# Tuning a nanobody against a DUF1905 domain-containing protein

A loop tryptophan stood out on this DUF1905 domain-containing protein, with five side chains of the starting nanobody gathered around it. Nothing here was measured: structures and binding effects alike were computational predictions.

Target: MTGDALEVTGEVWYWRGPAPYHFVTVPMPQAEEIREIAAEVTYGWGMIPVSGRLGATEFTTSLWPKDGGYVVPLKDAVRRAEQIDLDDTVTVHLTIAPRDR

Starting nanobody: QVQLVESGGGLAQAGGSLRLSCAASGRTSGIYATAWFRQPPGKEREFVAAGLWLFGGKYYADSVKGRFTISRDNAKNTVYLQMNSLKPEDTAVYYCAAIRLDDDDPNGLKQYWGQGTQVTVSS

Backbone model:
């Protein structure tokens, strides 16, 4: 179902790779909902385009597949605007973006 | 920003092998996925193989499973496609693609494509 809003609550975690980045894991109930429509909305690589809101900050990004579910990348600008640090619990409001236009 | 250059294409006989290379240059940090696509004559571009390097995982189209292997040399910023047991149906222009995280992009990522390398498999 494109355009439906989802609430994702979780702790911010940090990936220590070559380009470190912060994420929040999508809980399994929401991940299952996303998986059901993924073939209709994905880039063909398994990533899911979304728009999101964290606190007062709106943003766009793509969900990354991980461990049979998804993770939400938290852009630097969003984290700075909302003063979000590692291990904070956040709630992200996501809307899956349609792939037209 | 990121430039991808394929090499290693050419002529092969059915049953033979080729190894394609995709060298990345520019802003290569943050390239967390790479893939090979191919465009057979008169057909649309199709997926061949991908590496999702951020969290692991390698994926292959059914038509190439067991015959093709994707790999990466981190020190050389180069991704390979080892193509064994080649068939005439593998004849195509092979393209390398990469995904880099990009905070400024609406989708949070940016795709890059190489120019392609021709693979021709004779019967």
């Amino acid at each position: 179902m494109t355009g439906d809003a989802l609430e994702v609550t979780g702790e911010v975690w940090y990936w220590r790779g070559p380009a470190p980045y912060h994420f929040v894991t999508v809980p399994m109930p929401q991940a299952e909902e996303i998986r059901e429509i993924a073939a209709e909305v994905t880039y063909g690589w398994g990533m899911i385009p979304v728009s999101g809101r964290l606190g007062a900050t709106e943003f766009t990004t793509s969900l990354w597949p991980k461990d049979g579910g998804y993770v939400v990348p938290l852009k630097d600008a969003v984290r700075r605007a909302e003063q979000i640090d590692l291990d904070d619990t956040v709630t992200v409001h996501l809307t899956i973006a349609p792939r037209d236009r | 920003q990121v430039q991808l250059v394929e090499s290693g294409g050419g002529l092969a006989q059915a049953g033979g092998s080729l190894r394609l290379s995709c060298a990345a240059s520019g802003r290569t940090s943050g390239i967390y996925a790479t893939a090979w696509f191919r465009q057979p004559p008169g057909k649309e571009r199709e997926f061949v193989a991908a590496g999702l390097w951020l969290f692991g995982g390698k994926y292959y189209a059914d038509s190439v499973k067991g015959r093709f292997t994707i790999s990466r040399d981190n020190a050389k910023n180069t991704v390979y496609l080892q193509m064994n047991s080649l068939k005439p149906e593998d004849t195509a222009v092979y393209y390398c693609a990469a995904i880099r995280l990009d905070d400024d992009d609406p989708n949070g990522l940016k795709q890059y494509w190489g120019q392609g390398t021709q693979v021709t498999v004779s019967s």

Numbering is sequential along each chain, rather than an antibody scheme. That tryptophan was target Trp45, contacted by binder Ala33, Ala35, Phe37, Ala97 and Ile99. Nearby, the binder's CDR2 loop covered target Trp15, Phe23 and Trp64, while CDR3 reached target Tyr21 and Lys75. Each variant was built on the baseline, the best design so far.

## K58T + I99L

According to the structural model, K58T + I99L left binding about the same, so the baseline stayed. Binder Lys58 in CDR2 had no stable contact, while Ile99 in CDR3 lay against target Trp45 and Met47. Leucine preserved that hydrophobic character, but the variant could not be placed reliably.

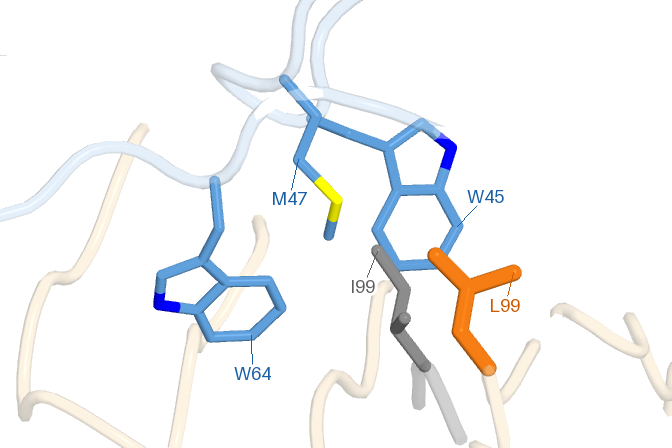
I99L near target Trp45, Met47 and Trp64, with the old side chain gray, the new one orange and target residues blue. These views use one predicted model apiece and draw its polar contacts as dashes; the text follows the consensus of the predictions, so the two can differ.

## G30Y + F55Q + A97L + G108Y

Predicted binding for G30Y + F55Q + A97L + G108Y fell below the baseline. Binder Phe55 had contacted target Trp13, Trp15 and Phe23, a patch that polar glutamine might suit poorly. The other mutations added bulk, including beside target Trp45. With no dependable pose, the cause remained open.

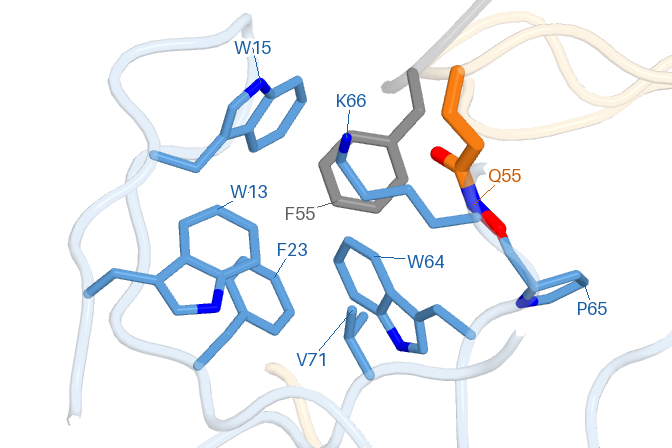
F55Q near target Trp13, Trp15 and Phe23.

## I99F + P106L

With I99F + P106L, predicted affinity was neither clearly raised nor lowered, and neither mutation was kept. The pose shifted, and binder Leu106 in CDR3 found a largely hydrophobic patch including target Phe59, Ala77 and Val78. However, binder Phe99 lost target Met47, and binder Tyr32 lost its hydrogen bond to target Ala19. Gains and losses may have cancelled.

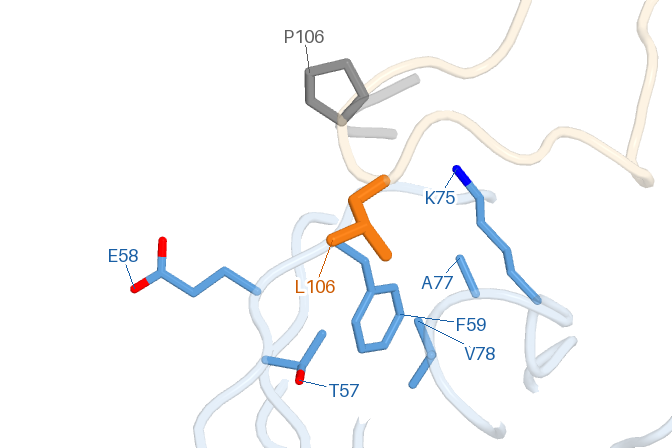
P106L near target Phe59, Ala77 and Val78, with the old binder laid onto the new pose.

## Y32W + L109F

The computed affinity of Y32W + L109F exceeded the baseline's, and both were carried forward. In CDR1, binder Trp32 gave up the tyrosine's hydrogen bond to target Ala19 and lay against target Tyr21 and Trp64. In CDR3, Phe109 settled onto target Met47 and Ser62, where leucine had only skimmed the surface. Broader rings plausibly buried more hydrophobic area.

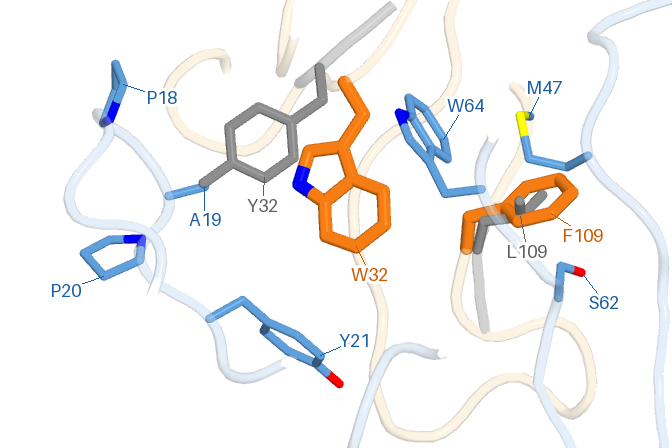
Y32W + L109F near target Tyr21, Met47, Ser62 and Trp64.

## Y59F + D105E

Predicted affinity after Y59F + D105E was essentially unchanged, and the baseline stood. Binder Tyr59 had only grazed target Pro65, so there was little to lose. Binder Glu105 kept the hydrogen bond to target Lys75, which came from the binder's backbone.

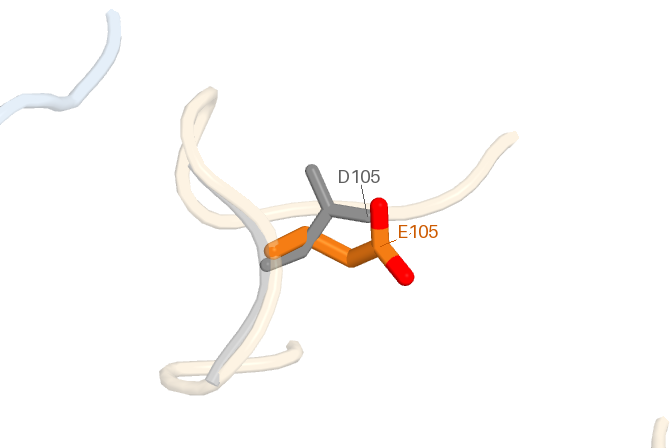
D105E, with no target residue close enough to be drawn.

## D105G + G108S

The model showed no clear change in binding for D105G + G108S, so neither was adopted. Even glycine at binder position 105 retained the backbone bond to target Lys75. Binder Ser108 added hydrogen bonds to target Thr60, but binder Asp103 lost contacts with target Tyr21 and Lys75, possibly offsetting them.

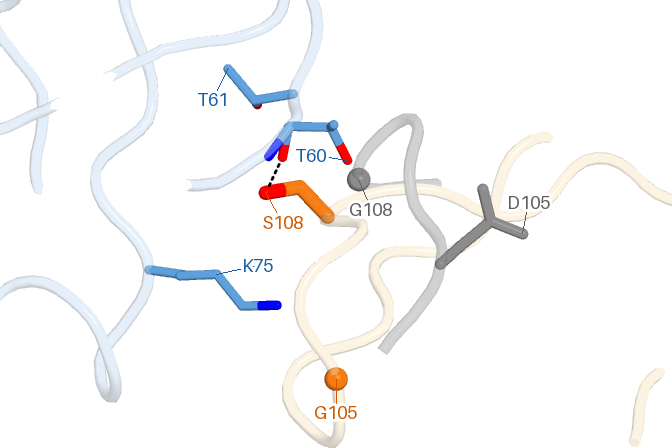
D105G + G108S near target Thr60, Thr61 and Lys75.

## D103K + D105E

D103K + D105E came in below the baseline for predicted binding. Lysine might have complemented target Asp76, but binder Asp103 had hydrogen-bonded to target Tyr21 and sat against positively charged target Lys75. Since D105E had been tolerated earlier, the charge reversal was the likelier culprit, although the pose was too uncertain to confirm it.

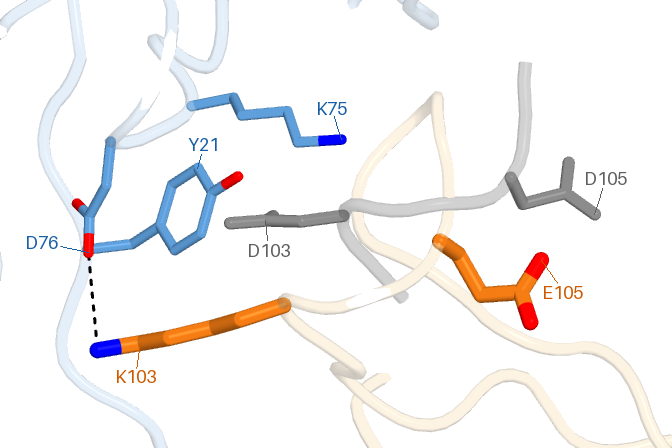
D103K + D105E near target Tyr21, Lys75 and Asp76.

## W32A + I99L + L101F + N107D

W32A + I99L + L101F + N107D raised predicted affinity and became the baseline. Binder Ala32 relinquished target Tyr21, while Phe101 in CDR3 spread across target Ala19, Tyr21, Phe23 and Trp64. Its leucine predecessor had held only that tyrosine, so shrinking one side chain perhaps made room for another.

Binder Leu99 also reached target Trp64. Binder Asp107 kept the backbone bonds to target Ser62 and formed salt bridges with target Arg99 and Arg101, though these did not persist in later models. No mutation could be credited alone.

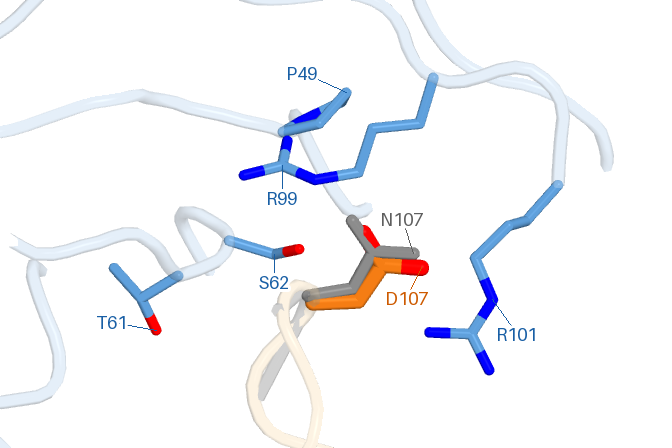
N107D near target Ser62, Arg99 and Arg101.

## A33E + W53Y

The affinity predicted for A33E + W53Y far exceeded the baseline's, and both mutations were kept. In CDR2, binder Tyr53 rested on target Pro18, which tryptophan had hardly reached; aromatic rings pair well with proline. In CDR1, Glu33 maintained contact with target Trp45.

Neighboring contacts rearranged too: binder Leu54 gained a backbone hydrogen bond to target Lys66, and binder Phe55 left target Trp13 and gained target Trp45. A better-seated CDR2 may explain the gain.

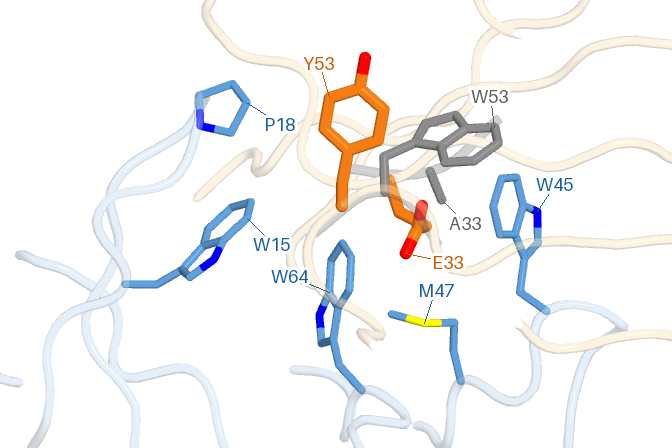
A33E + W53Y near target Pro18, Trp45 and Trp64.

## G30A + E33D

Modelled affinity after G30A + E33D was reduced. Binder position 30 stayed peripheral, but Asp33 scarcely reached target Trp45, and binder Leu54 lost its packing against target Lys66. Aspartate may have brought its charge too close to the backbone to fit here, since both neutral alanine and longer glutamate had maintained the tryptophan contact.

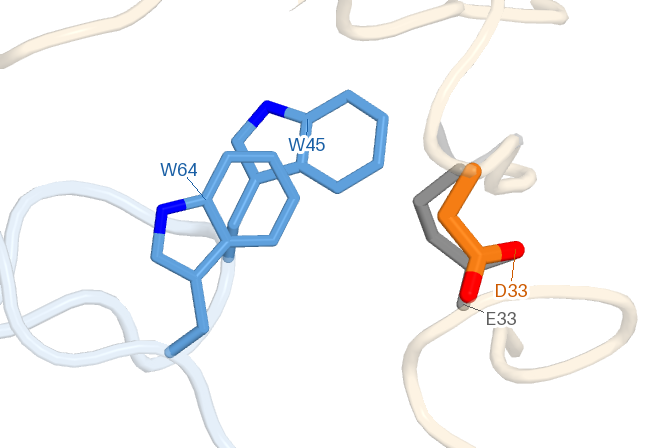
E33D near target Trp45 and Trp64.

## A32G + A35I + Y53R + L54G

In the model, A32G + A35I + Y53R + L54G weakened binding sharply. Binder Ile35 and Arg53 still contacted target Trp45 and Pro18, respectively. However, Gly54 surrendered leucine's packing against target Trp15, Phe23, Trp64 and Lys66, making only a backbone bond to the first, and Gly32 barely reached the target. Lost hydrophobic filling was a likely cause.

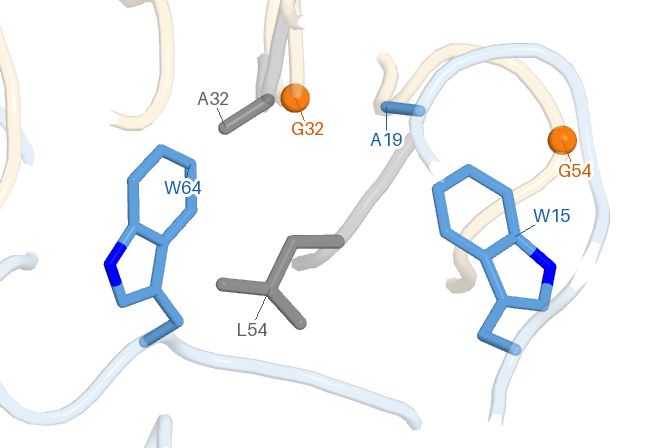
L54G + A32G near target Trp15, Ala19 and Trp64, with the old binder laid onto the new pose.

## Y53G + L54P + L99W + F101W

Predictions placed Y53G + L54P + L99W + F101W far below the baseline, with no trustworthy pose. Glycine removed the ring covering target Pro18, and proline constrained the backbone beside target Lys66. The two new tryptophans may also have crowded target Trp64.

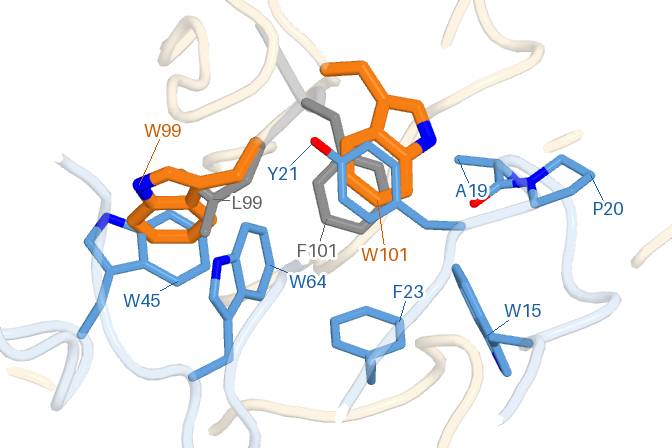
L99W + F101W near target Phe23, Trp45 and Trp64, with the variant laid onto the earlier design's pose.

## G30S + G57V + F101L + F109G

G30S + G57V + F101L + F109G greatly lowered predicted affinity. The two original binder glycines had made little or no contact, whereas both phenylalanines had pressed against target Trp64 and its neighbors. Removing those rings was the obvious suspect, but the binder's placement was uncertain.

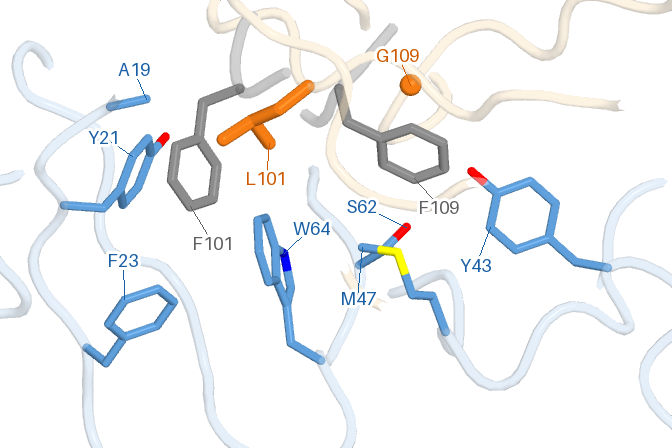
F101L + F109G near target Tyr21, Phe23, Met47 and Trp64.

## G108R + F109L

The expected affinity of G108R + F109L trailed the baseline's by a wide margin, and no clear pose emerged. Leucine probably covered target Met47, Ser62 and Trp64 less well than phenylalanine. Binder Arg108 could also have placed bulk and positive charge beside target Lys75.

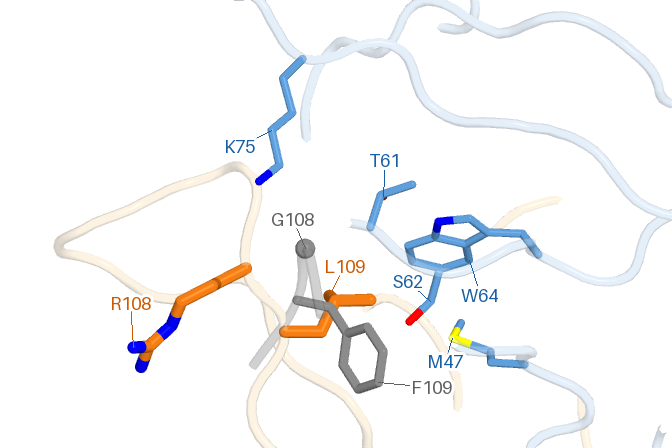
G108R + F109L near target Met47, Trp64 and Lys75.

## A32H + A98Y

Computed affinity after A32H + A98Y was much reduced. Neither new side chain held a stable contact, although binder Ala32 had touched target Trp64. Binder Leu54, Phe55 and Phe101 each lost a contact too, suggesting that the added bulk disturbed the surrounding loops.

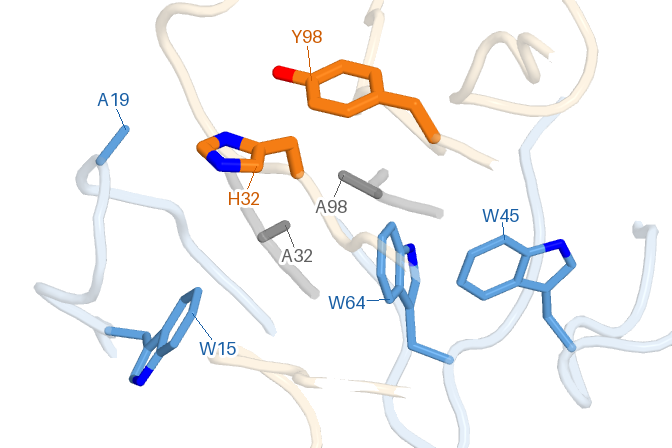
A32H + A98Y near target Trp45 and Trp64.

## G57R + L99R + P106V + D107N

According to the model, G57R + L99R + P106V + D107N decreased binding. The pose shifted: binder Arg99 hydrogen-bonded to the backbone of target Met47 but lost target Trp64, while binder Arg57 found no partner. Binder Val106 reached target Phe59 and Ala77, but Asn107 traded target Ser62 for Thr60. CDR2 also lost its hold on target Pro18 and Lys66, and the new contacts apparently did not compensate.

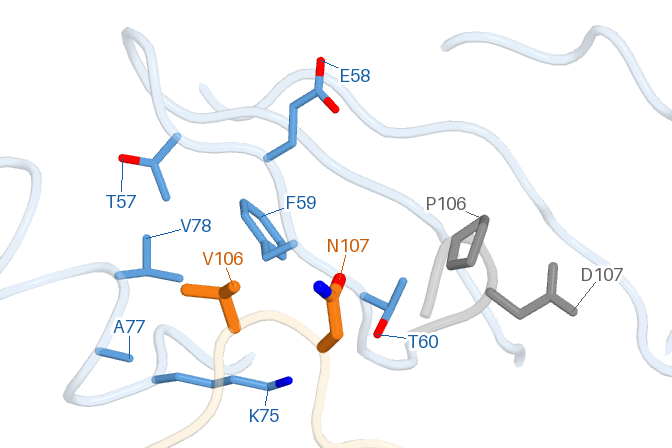
P106V + D107N near target Phe59, Thr60 and Ala77, with the old binder laid onto the new pose.

## G30V + F55Y + F101W + D107Y

G30V + F55Y + F101W + D107Y landed far below the baseline in predicted binding. Binder Val30 remained marginal, and Tyr107 kept its backbone bonds while adding target Pro49. Binder Tyr55 and Trp101 gained hydrogen bonds to the target backbone, but the former lost packing against target Trp45 and Met47, and the latter against target Trp15. These exchanges did not fully explain so large a drop.

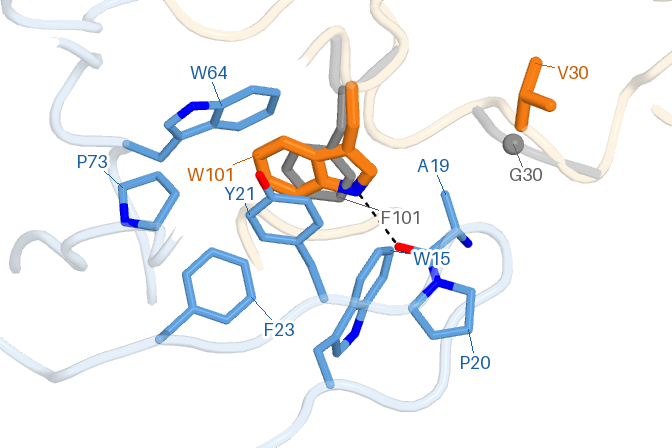
F101W + G30V near target Trp15, Ala19, Tyr21 and Trp64.

## A32F + Y59Q + D103Y + F109V

With A32F + Y59Q + D103Y + F109V, predicted affinity dropped steeply and the pose was unresolved. The mutations replaced binder side chains involved in hydrogen bonds with target Asp67 and Tyr21, enlarged position 32 and shrank position 109 beside target Trp64. Any of these could have contributed.

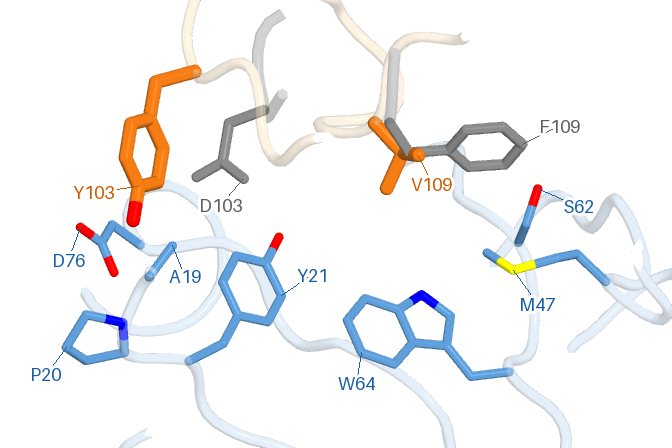
D103Y + F109V near target Tyr21, Met47, Trp64 and Asp76.

## What this target wants from a binder

The best design was the baseline reached with A33E + W53Y. It carried Y32A + A33E + W53Y + I99L + L101F + N107D + L109F relative to the start and was predicted to bind far better, with a confidently modelled interface.

Final nanobody: QVQLVESGGGLAQAGGSLRLSCAASGRTSGIAETAWFRQPPGKEREFVAAGLYLFGGKYYADSVKGRFTISRDNAKNTVYLQMNSLKPEDTAVYYCAALRFDDDDPDGFKQYWGQGTQVTVSS

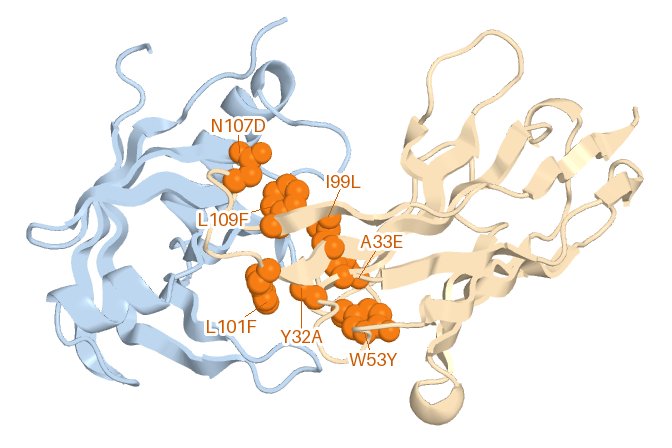
The whole final complex, with the target pale blue, the binder pale orange and side chains that differ from the start as orange spheres.

Because mutations always came in groups, individual preferences remained inferences. The predictions favored hydrophobic coverage of target Trp45, Trp64 and their neighbors by binder Leu54, Phe55, Leu99, Phe101 and Phe109. They also favored alanine at binder position 32 alongside Phe101, with Glu33 against target Trp45 and Tyr53 against target Pro18.

At the polar edge, they favored keeping binder Asp103 by target Tyr21 and Lys75, and preserving the backbone bonds from binder positions 106 and 107 to target Thr60, Thr61 and Ser62. Binder position 105, which bonded through its backbone, tolerated both glutamate and glycine.

The predictions disfavored combinations that stripped away binder Leu54, shrank Phe101 or Phe109, enlarged Phe101 to tryptophan, or put positive charge at binder positions 99, 103 or 108. Extra hydrogen bonds generally did not rescue variants that lost the fit around the target's aromatic rings.